# Substitutions in an antibody Fv against molybdopterin converting factor, subunit 1

The target is archaeal molybdopterin converting factor, subunit 1: MIRIRLMGVFAYLAKARELNVRIEDKKTVDEILREVIPRYDEFKEKIIFINGQPARGDAEVTDGDEIKVMPVLSGG

The starting Fv, numbered sequentially along each chain: VH: EVKLQESGPSLVKPSQTLSLTCSVTGDSISSKEWSWIRQFPGNRLEYMGFVYSRRGASYNPSLKSRISITRDTSKNQYYLDLNSVTTEDTAVYYCANGSLLYWGQGTTVTVSS VL: DIELTQSPATLSVTPGNSVSISCRASQSVFDENGIKLLFWYQQKSHESPRLLIKYASTLLSGIPSRFSGSGSGTDFTLSINSVETEDLAVYFCQQISISTDTFGGGTKLEIK

Here is the predicted structure of the unmutated complex.
Amino acid sequence: MIRIRLMGVFAYLAKARELNVRIEDKKTVDEILREVIPRYDEFKEKIIFINGQPARGDAEVTDGDEIKVMPVLSGG
Amino acid sequence: EVKLQESGPSLVKPSQTLSLTCSVTGDSISSKEWSWIRQFPGNRLEYMGFVYSRRGASYNPSLKSRISITRDTSKNQYYLDLNSVTTEDTAVYYCANGSLLYWGQGTTVTVSS
Amino acid sequence: DIELTQSPATLSVTPGNSVSISCRASQSVFDENGIKLLFWYQQKSHESPRLLIKYASTLLSGIPSRFSGSGSGTDFTLSINSVETEDLAVYFCQQISISTDTFGGGTKLEIK
């Protein structure tokens, strides 16, 4: 099981502030988040933490990880 | 191109269950979110809920005791069941993708004895 | 639930003039990062709604540039610069929240 804390608009889109997700095979954090956050790819930039450490979207997720994610506002 | 089409009965008696089908072509319902919305006489729109991959469904709290949204990925269809209907459930029912970019044409359901 | 109140209920306009449609929310409709959780739809007679604007001000591809959205907090506006006869429709705002989405009651735009 991994725990995901959804911040900002992601909580509103997903209708939840926290999710617990079972993983059975190797996945990146982007792959997991896309599967549980509606409209995830509408936001070009995200801030992601894995176990309190900044992470890129291509970082691998392992069982027991804690993920925090929010989109970054475009300056546009 | 994504197309959605509602089907089901146009007349339902009070206290029965309203059951509708949305058939989707041009995209797979095994991923993303898929929604039901209804429009009452007088134009008022009500978001009813959605079903999503990995997470099941999310419902409007006002309908939570009566609504079920499910899917059959082998048929590429998803469904609305609304229990214990009254005349106040008379509306046009729309299926739509989760971003509400693609909508069905809507199906009118009248609840009357 | 967040209630959305649209005004006016009906608006009559001569083609070529500009109009503004108001949507007022009972609570602020933004996330903690300032993303505005408000959307605008157009519905022509005998049609399903059509999304025009997402996140208060982002115009969808294929929507004429005479449409624009603005506002923040609880007060939002859809503007149509130089109305055309094809703009005859009912316009709805919508918000998203963790409990559920809600729609405004609609504003009917009539052409004089």
């Amino acid at each position: 099981m991994i725990r995901i804390r959804l911040m900002g608009v992601f909580a509103y889109l997903a209708k939840a502030r926290e999710l617990n997700v079972r993983i059975e095979d190797k996945k990146t954090v982007d792959e997991i988040l896309r599967e549980v956050i509606p409209r995830y790819d509408e936001f070009k930039e995200k801030i992601i933490f894995i176990n309190g450490q900044p992470a890129r979207g291509d970082a691998e997720v392992t069982d027991g990880d804690e993920i925090k994610v929010m989109p970054v506002l475009s300056g546009g | 191109e994504v197309k959605l089409q509602e089907s089901g009965p146009s007349l339902v008696k009070p206290s029965q269950t309203l059951s509708l089908t949305c058939s989707v072509t041009g995209d797979s319902i095994s991923s993303k979110e898929w929604s039901w919305i209804r429009q009452f006489p007088g134009n008022r729109l009500e978001y009813m809920g959605f079903v999503y991959s990995r997470r099941g469904a999310s419902y409007n709290p006002s309908l939570k005791s009566r609504i079920s949204i499910t899917r059959d990925t082998s048929k590429n269809q998803y469904y609305l069941d609304l229990n214990s209907v009254t005349t106040e459930d008379t509306a046009v029912y729309y299926c739509a993708n989760g971003s509400l970019l693609y909508w069905g044409q809507g199906t009118t359901v009248t609840v009357s004895s | 639930d967040i209630e959305l109140t649209q005004s006016p209920a009906t608006l009559s306009v001569t083609p070529g003039n500009s109009v503004s449609i108001s949507c007022r929310a009972s609570q602020s409709v933004f996330d903690e990062n300032g993303i505005k959780l408000l959307f605008w739809y157009q519905q022509k007679s005998h049609e399903s709604p059509r999304l025009l604007i997402k996140y208060a001000s982002t115009l969808l591809s294929g929507i004429p540039s005479r449409f624009s959205g603005s506002g923040s907090g609880t007060d939002f506006t859809l503007s149509i610069n130089s109305v055309e006869t094809e703009d005859l429709a009912v316009y709805f705002c919508q918000q998203i929240s963790i409990s559920t989405d809600t729609f405004g009651g609609g504003t009917k735009l009539e052409i004089k």

All structures and binding changes here are computational predictions, not experimental observations.

1. What happens to predicted binding when the binder carries heavy Y52V/light S99E? It improves, and this design becomes the parent. In CDR-H2, heavy Tyr52 lay along target Glu35 to Pro38 and hydrogen-bonded to the Ile37 backbone. Valine keeps only the Val36 contact, while nearby heavy Arg54 gains a salt bridge to target Asp25. Light residue 99, in CDR-L3, only grazes target Lys15 before and after. The smaller valine may let CDR-H2 settle better, but neither substitution can be credited separately.

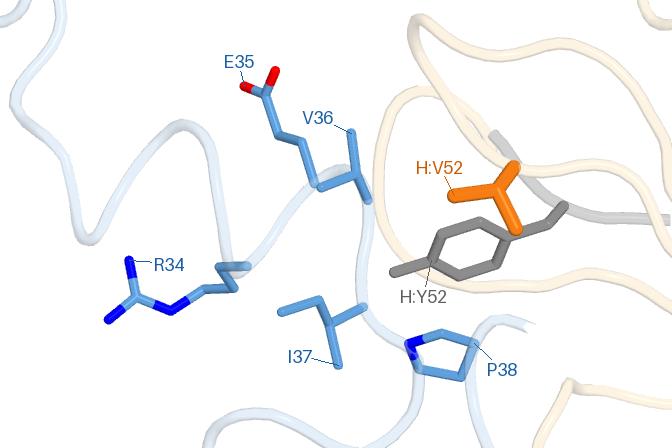
Heavy Y52V beside target Glu35 to Pro38, with the old side chain gray, the new one orange and target residues blue. In every panel, a dashed line is a polar contact in that particular model; the description keeps to bonds found in a majority of the models.

2. Is heavy R55V a predicted upgrade or downgrade? Neither; it is a sideways move, and the parent stays. Heavy Arg55, in CDR-H2, hydrogen-bonded to the backbone of target Ala14 and rested against Ala14, Leu19 and Val36. Valine reaches only Val36. CDR-H1 gains contacts with target Glu35 and Ile37 while CDR-L1 loses some around Gly8, Val9 and Tyr12, so gains and losses may cancel.

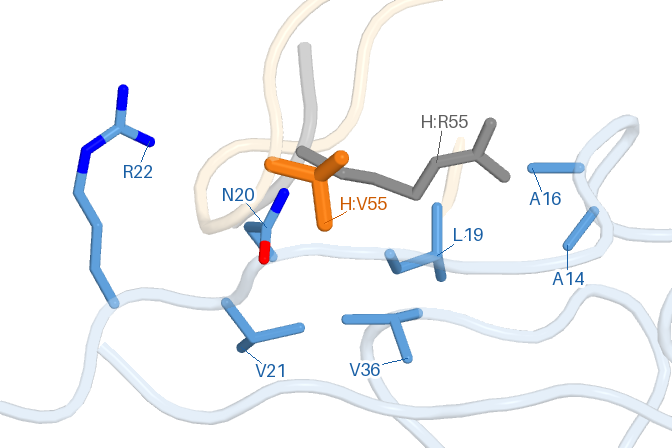
Heavy R55V near target Ala14, Leu19 and Val36.

3. Should light N33T/I96H make a better binder than the parent? No, a poorer one is predicted, and it is set aside. In CDR-L1, light Thr33 touches target Leu73 as asparagine did. In CDR-L3, light Ile96 grazed target Tyr12, Leu13 and Lys15, and histidine trades Leu13 for Arg39. Light Glu32 loses its hold on target Gly8 and Val9, and heavy Arg54 loses its salt bridge to Asp25. A polar ring may suit this partly hydrophobic spot poorly, though either substitution could be responsible.

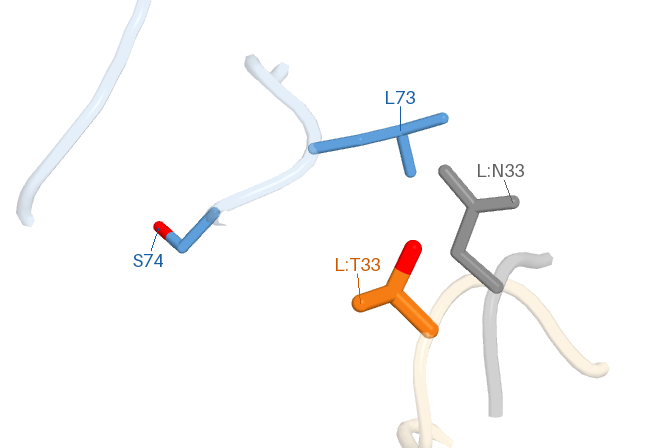
Light N33T beside target Leu73 and Ser74.

4. Is the target predicted to be bound better with heavy R54K/R55P? No, worse, so the parent stands. Heavy Arg54 formed salt bridges with target Asp25 and Glu35. Lysine keeps the Glu35 bridge, the Val21 contact and a hydrogen bond to the Arg22 backbone, but misses Asp25. Heavy Pro55 touches only target Leu19, giving up Ala14 and Val36. Proline restricts the backbone and may strain CDR-H2, an effect that cannot be separated from the lysine's.

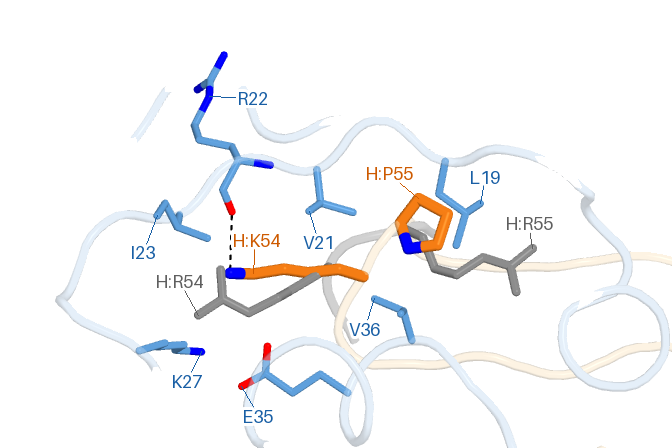
Heavy R54K/R55P near target Leu19, Val21, Arg22 and Glu35.

5. How does modelled binding respond to heavy R54H/S99D? It deteriorates, and neither substitution is kept. Heavy His54 still contacts target Val21 and Arg22, but a hydrogen bond to Glu35 replaces the salt bridges to Asp25 and Glu35. In CDR-H3, heavy Asp99 keeps serine's contacts with target Arg39 and adds a salt bridge there. It also sits near target Glu42, so repulsion may offset the new attraction.

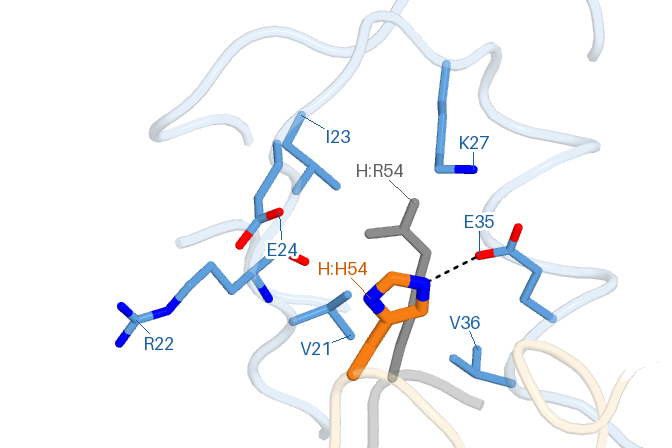
Heavy R54H near target Val21, Arg22 and Glu35.

6. Does heavy R55G count as an upgrade or a downgrade? Neither, by the prediction, and the parent is retained. Glycine has no side chain to replace arginine's contacts with target Ala14, Leu19 and Val36. Meanwhile heavy Phe50 picks up Ala14, and heavy Glu33 hydrogen-bonds to the backbone of target Val36 and Ile37. Together with design 2, this suggests that heavy Arg55 is dispensable despite its contacts.

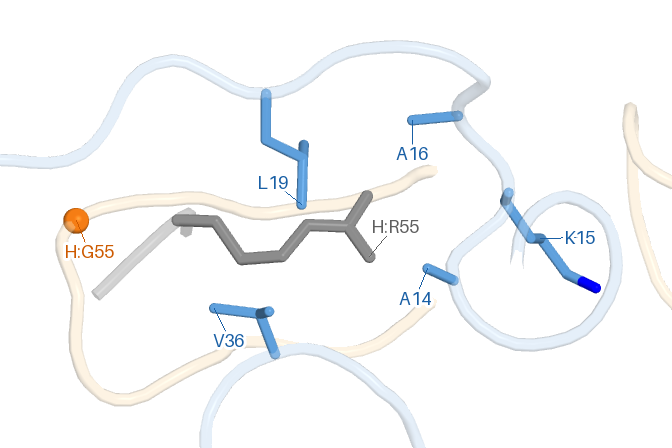
Heavy R55G near target Ala14, Leu19 and Val36.

7. Is the heavy V52Y/R54S version expected to outperform the parent? No, it should bind less well, and it is dropped. The restored heavy Tyr52 touches target Leu19 and Val36 without recovering its original bond to Ile37. Heavy Ser54 makes no lasting contact, abandoning target Val21, Arg22, Asp25 and Glu35. Heavy Ser53 gains a hydrogen bond to the Glu35 backbone, apparently too little to compensate.

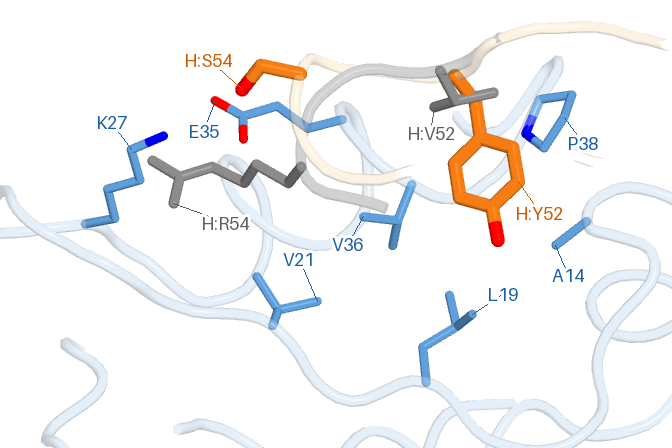
Heavy V52Y/R54S near target Leu19, Val21, Glu35 and Val36.

8. Does computed binding improve with heavy F50N/light T100G? No, it worsens, leaving the parent in place. Heavy Phe50, in CDR-H2, lay against target Lys15, and asparagine loses that contact. Light residue 100, in CDR-L3, only brushes Lys15 in either form, but the backbone of light Ser97 loses its hydrogen bond to that lysine. An aromatic ring is a good partner for lysine's long side chain, so its removal plausibly hurts. Glycine may also loosen CDR-L3.

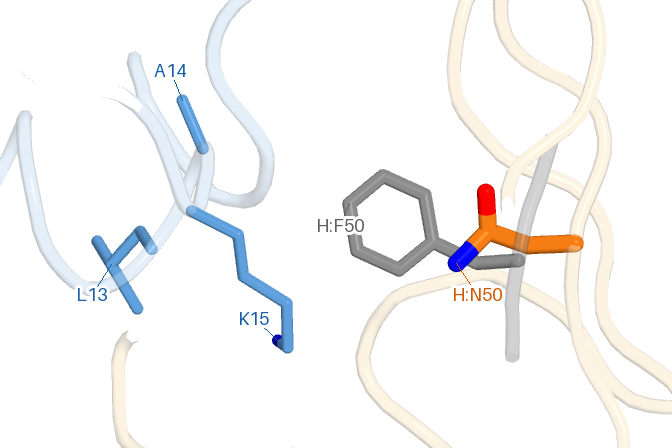
Heavy F50N beside target Leu13, Ala14 and Lys15.

9. What is heavy E33H predicted to do to binding? It improves it, giving a new parent. Heavy Glu33, in CDR-H1, touched only target Pro38. Histidine fits along Glu35, Val36, Ile37 and Pro38, and hydrogen-bonds to the backbone of Glu35 and Val36. These residues span the end of a helix, where backbone carbonyls are often free. A largely neutral hydrogen-bond donor probably suits them better than a carboxylate does, and here the substitution is tested alone.

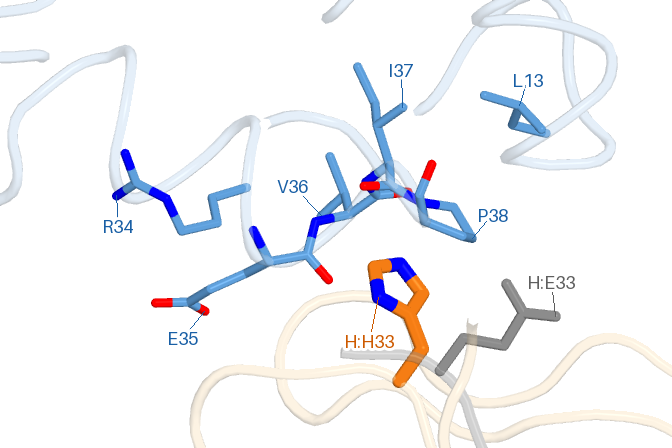
Heavy E33H against target Glu35, Val36, Ile37 and Pro38.

10. Upgrade or downgrade: where does the prediction put heavy H33Q/R55V? It is an upgrade, and both substitutions enter the parent. Heavy Gln33 hydrogen-bonds to the backbone of target Arg34 and Glu35 and still lies against Glu35, Val36 and Pro38. Heavy Val55 gives up the bond to target Ala14 and only skims Leu19 to Val21 and Val36. Heavy Arg54 adds a backbone-to-backbone hydrogen bond with target Arg22, and heavy Tyr47, in the framework, meets Lys15. Glutamine's flexible amide may fit the helix end well, but R55V was tested alone only on an earlier parent, so the credit remains shared.

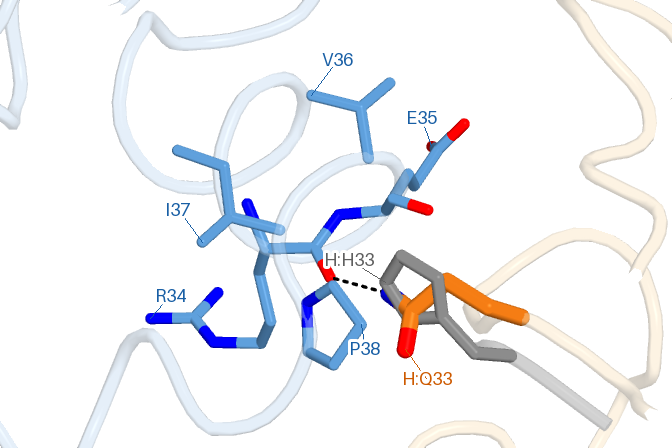
Heavy H33Q against target Arg34, Glu35, Val36 and Pro38.

11. Would heavy K32H/R54S be a better binder than the parent? No, they are predicted to be on par, and the parent stays. Heavy residue 32, in CDR-H1, remains at the fringe of target Arg34 and Glu35. Heavy Ser54 loses arginine's salt bridges and packing, but keeps the backbone pairing with target Arg22 and hydrogen-bonds to Glu35. It also removes a positive charge near target Lys27. Unlike in design 7, serine stays engaged, which may explain why it is tolerated here.

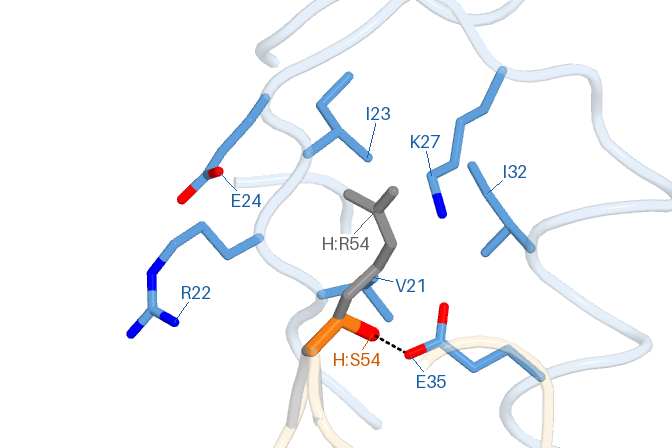
Heavy R54S near target Arg22, Lys27 and Glu35.

12. Should the binder hold the target better with heavy S30T/V55L? No, computed binding is about the same, and nothing is carried forward. Heavy residue 30, in CDR-H1, hardly reaches target Glu35 as serine or threonine. The longer heavy Leu55 settles against target Leu19, but heavy Arg54 loses its backbone pairing with Arg22. The added hydrophobic contact may merely balance that loss.

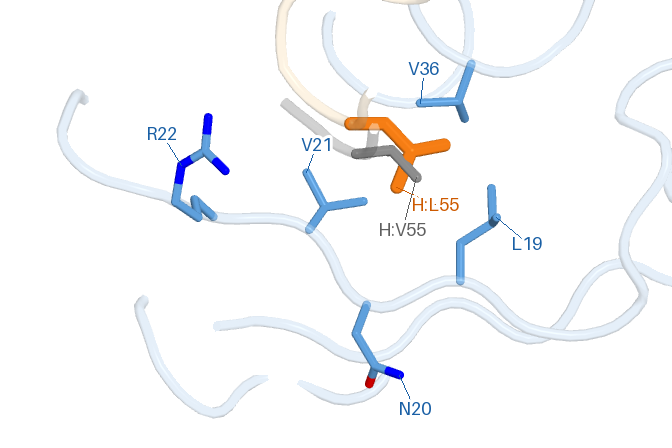
Heavy V55L near target Leu19, Val21 and Arg22.

13. What happens to modelled binding with light N33W/K54T? It stays level, so the parent is unchanged. Light Trp33 contacts target Leu73, as asparagine did, and its large ring finds no new partner. Light Lys54, a framework residue, formed a salt bridge with target Glu42 while sitting near the like-charged Arg39. Threonine removes both the attraction and the repulsion, which may roughly cancel.

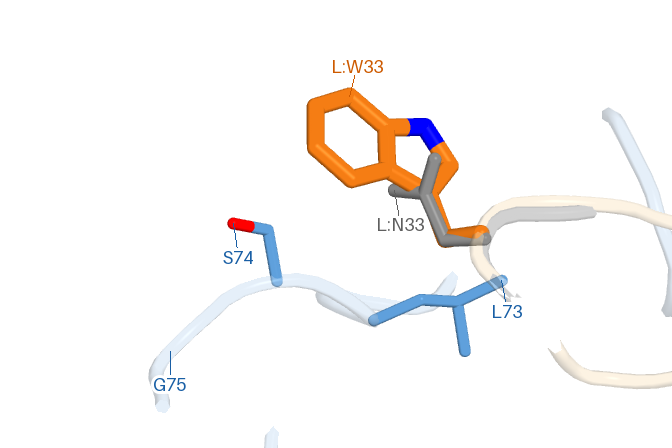
Light N33W beside target Leu73, Ser74 and Gly75.

14. Is heavy Q33K/light F39L expected to be an upgrade or a downgrade? A large downgrade, and it is discarded. Heavy Lys33 loses glutamine's hydrogen bonds to target Arg34 and Glu35, keeping the Pro38 contact and bonding to the Leu13 backbone instead. In CDR-L1, light Phe39 lay against target Arg39, which leucine scarcely reaches. Light Phe30 also loses target Val9 and Tyr12, and light Glu32 its bond to Val9. Losing both the helix-end bonds and an aromatic partner for arginine could explain the drop, in unknown proportions.

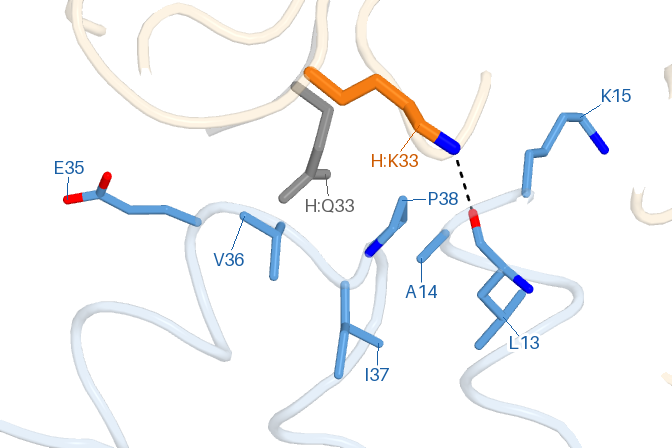
Heavy Q33K near target Leu13, Glu35 and Pro38.

15. Does the prediction place heavy S31W/V52I above the parent? No, below it, and the parent remains. In CDR-H1, heavy Ser31 only skirted target Arg34 and Glu35, whereas tryptophan presses against Lys27 and Glu35. Heavy Ile52 touches target Val36 as valine did. However, heavy Gln33 loses its hydrogen bonds to Arg34 and Glu35. Extra bulk at one or both positions probably displaces the glutamine.

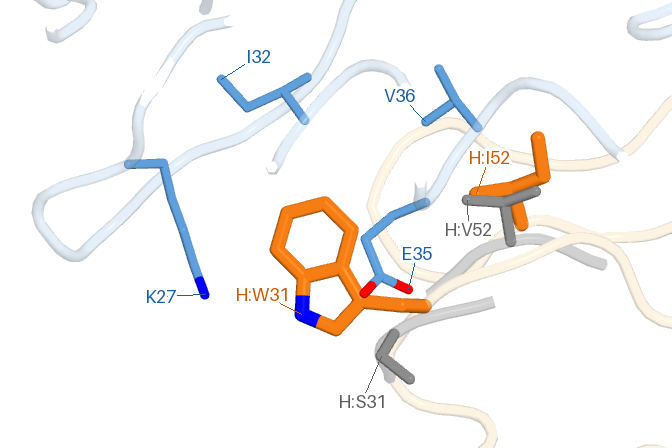
Heavy S31W/V52I near target Lys27, Glu35 and Val36.

16. Is binding expected to be better with light N33Y? No, about the same, and the parent is kept. Tyrosine rests on target Leu73, just as asparagine and tryptophan did. Leu73 lies in the target's C-terminal tail, which seems to offer no pocket that would reward an aromatic ring.

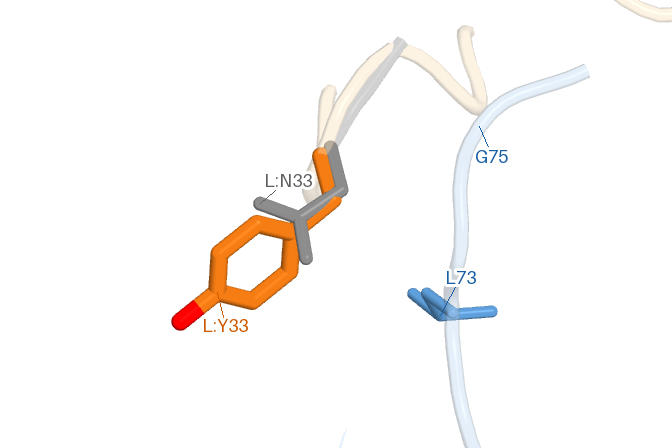
Light N33Y beside target Leu73 and Gly75.

17. How does predicted binding change with heavy G56Y/light N33T? It deteriorates, and the design is not adopted. Heavy Gly56, in CDR-H2, had no lasting contact. Tyrosine reaches target Ala16 and Leu19 and hydrogen-bonds to the Ala14 backbone, but heavy Arg54 loses Val21 and its bonds to Arg22. Light Thr33 still touches target Leu73. Replacing glycine may reshape CDR-H2, although N33T also appeared in design 3 and cannot be cleared.

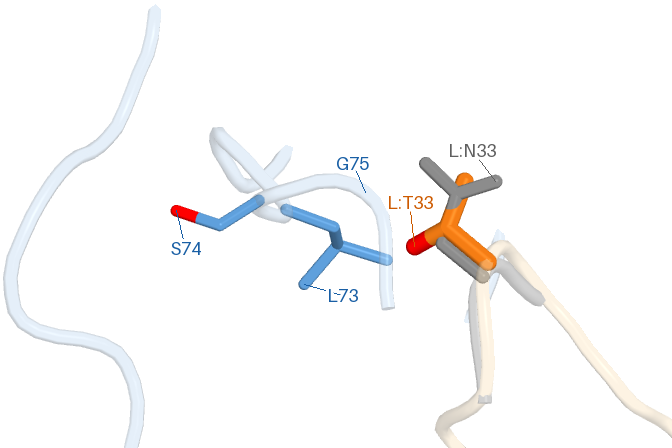
Light N33T beside target Leu73, Ser74 and Gly75.

18. Is light L37F/Y55G a computed upgrade or downgrade? A large downgrade, and it is rejected. Light Leu37, in CDR-L1, nestled against target Val9 and Tyr12, and light Tyr55, in CDR-L2, hydrogen-bonded to target Glu42. The variant cannot be placed reliably on the target, so its contacts offer no explanation. Phenylalanine might crowd the hydrophobic patch, and glycine cannot make tyrosine's side-chain bond.

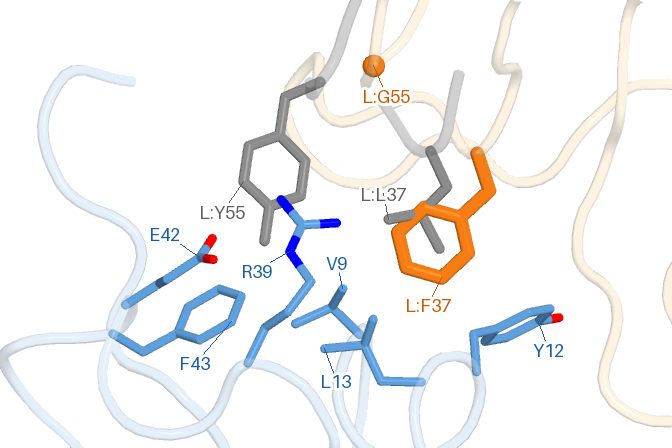
Light L37F/Y55G with target Val9, Tyr12 and Glu42.

The best design overall is design 10, which carries heavy E33Q/Y52V/R55V and light S99E. It has a confidently modelled interface and is predicted to bind far better than the starting Fv.

Its sequence is: VH: EVKLQESGPSLVKPSQTLSLTCSVTGDSISSKQWSWIRQFPGNRLEYMGFVVSRVGASYNPSLKSRISITRDTSKNQYYLDLNSVTTEDTAVYYCANGSLLYWGQGTTVTVSS VL: DIELTQSPATLSVTPGNSVSISCRASQSVFDENGIKLLFWYQQKSHESPRLLIKYASTLLSGIPSRFSGSGSGTDFTLSINSVETEDLAVYFCQQISIETDTFGGGTKLEIK

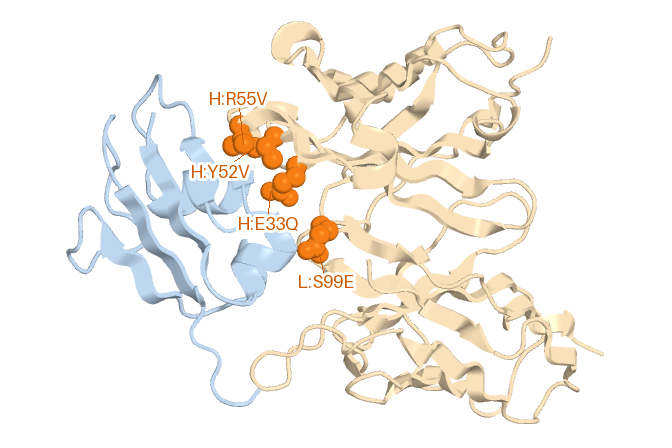
The final complex, with the target pale blue, the binder pale orange and side chains that differ from the start shown as orange spheres.

What does this target want from a binder? The predictions favor a neutral hydrogen-bond donor, glutamine or histidine, at heavy 33, facing the backbone around target Arg34 to Val36. Beside it they favor a compact valine at heavy 52 and a CDR-H2 that stays against target Arg22. Arginine at heavy 54 provides that contact along with salt bridges to Asp25 and Glu35, though serine can serve in one setting.

On evidence from paired substitutions, the predictions also favor keeping aromatic rings against the target's basic side chains, with heavy Phe50 on Lys15 and light Phe39 on Arg39. The same holds for light Leu37 and Ile96 on the hydrophobic patch of Val9, Tyr12 and Leu13, and for light Tyr55 at Glu42.

Heavy 55 tolerates arginine, valine, leucine or glycine, and aromatic rings at light 33 bring no predicted gain. The designs to avoid are those that add bulk around heavy 31, 52 and 56, or place lysine at heavy 33, proline at heavy 55 or threonine at light 33, though none of these was tested alone. Above all, the predictions favor preserving the hydrogen bonds to the target's backbone over adding contacts that displace them.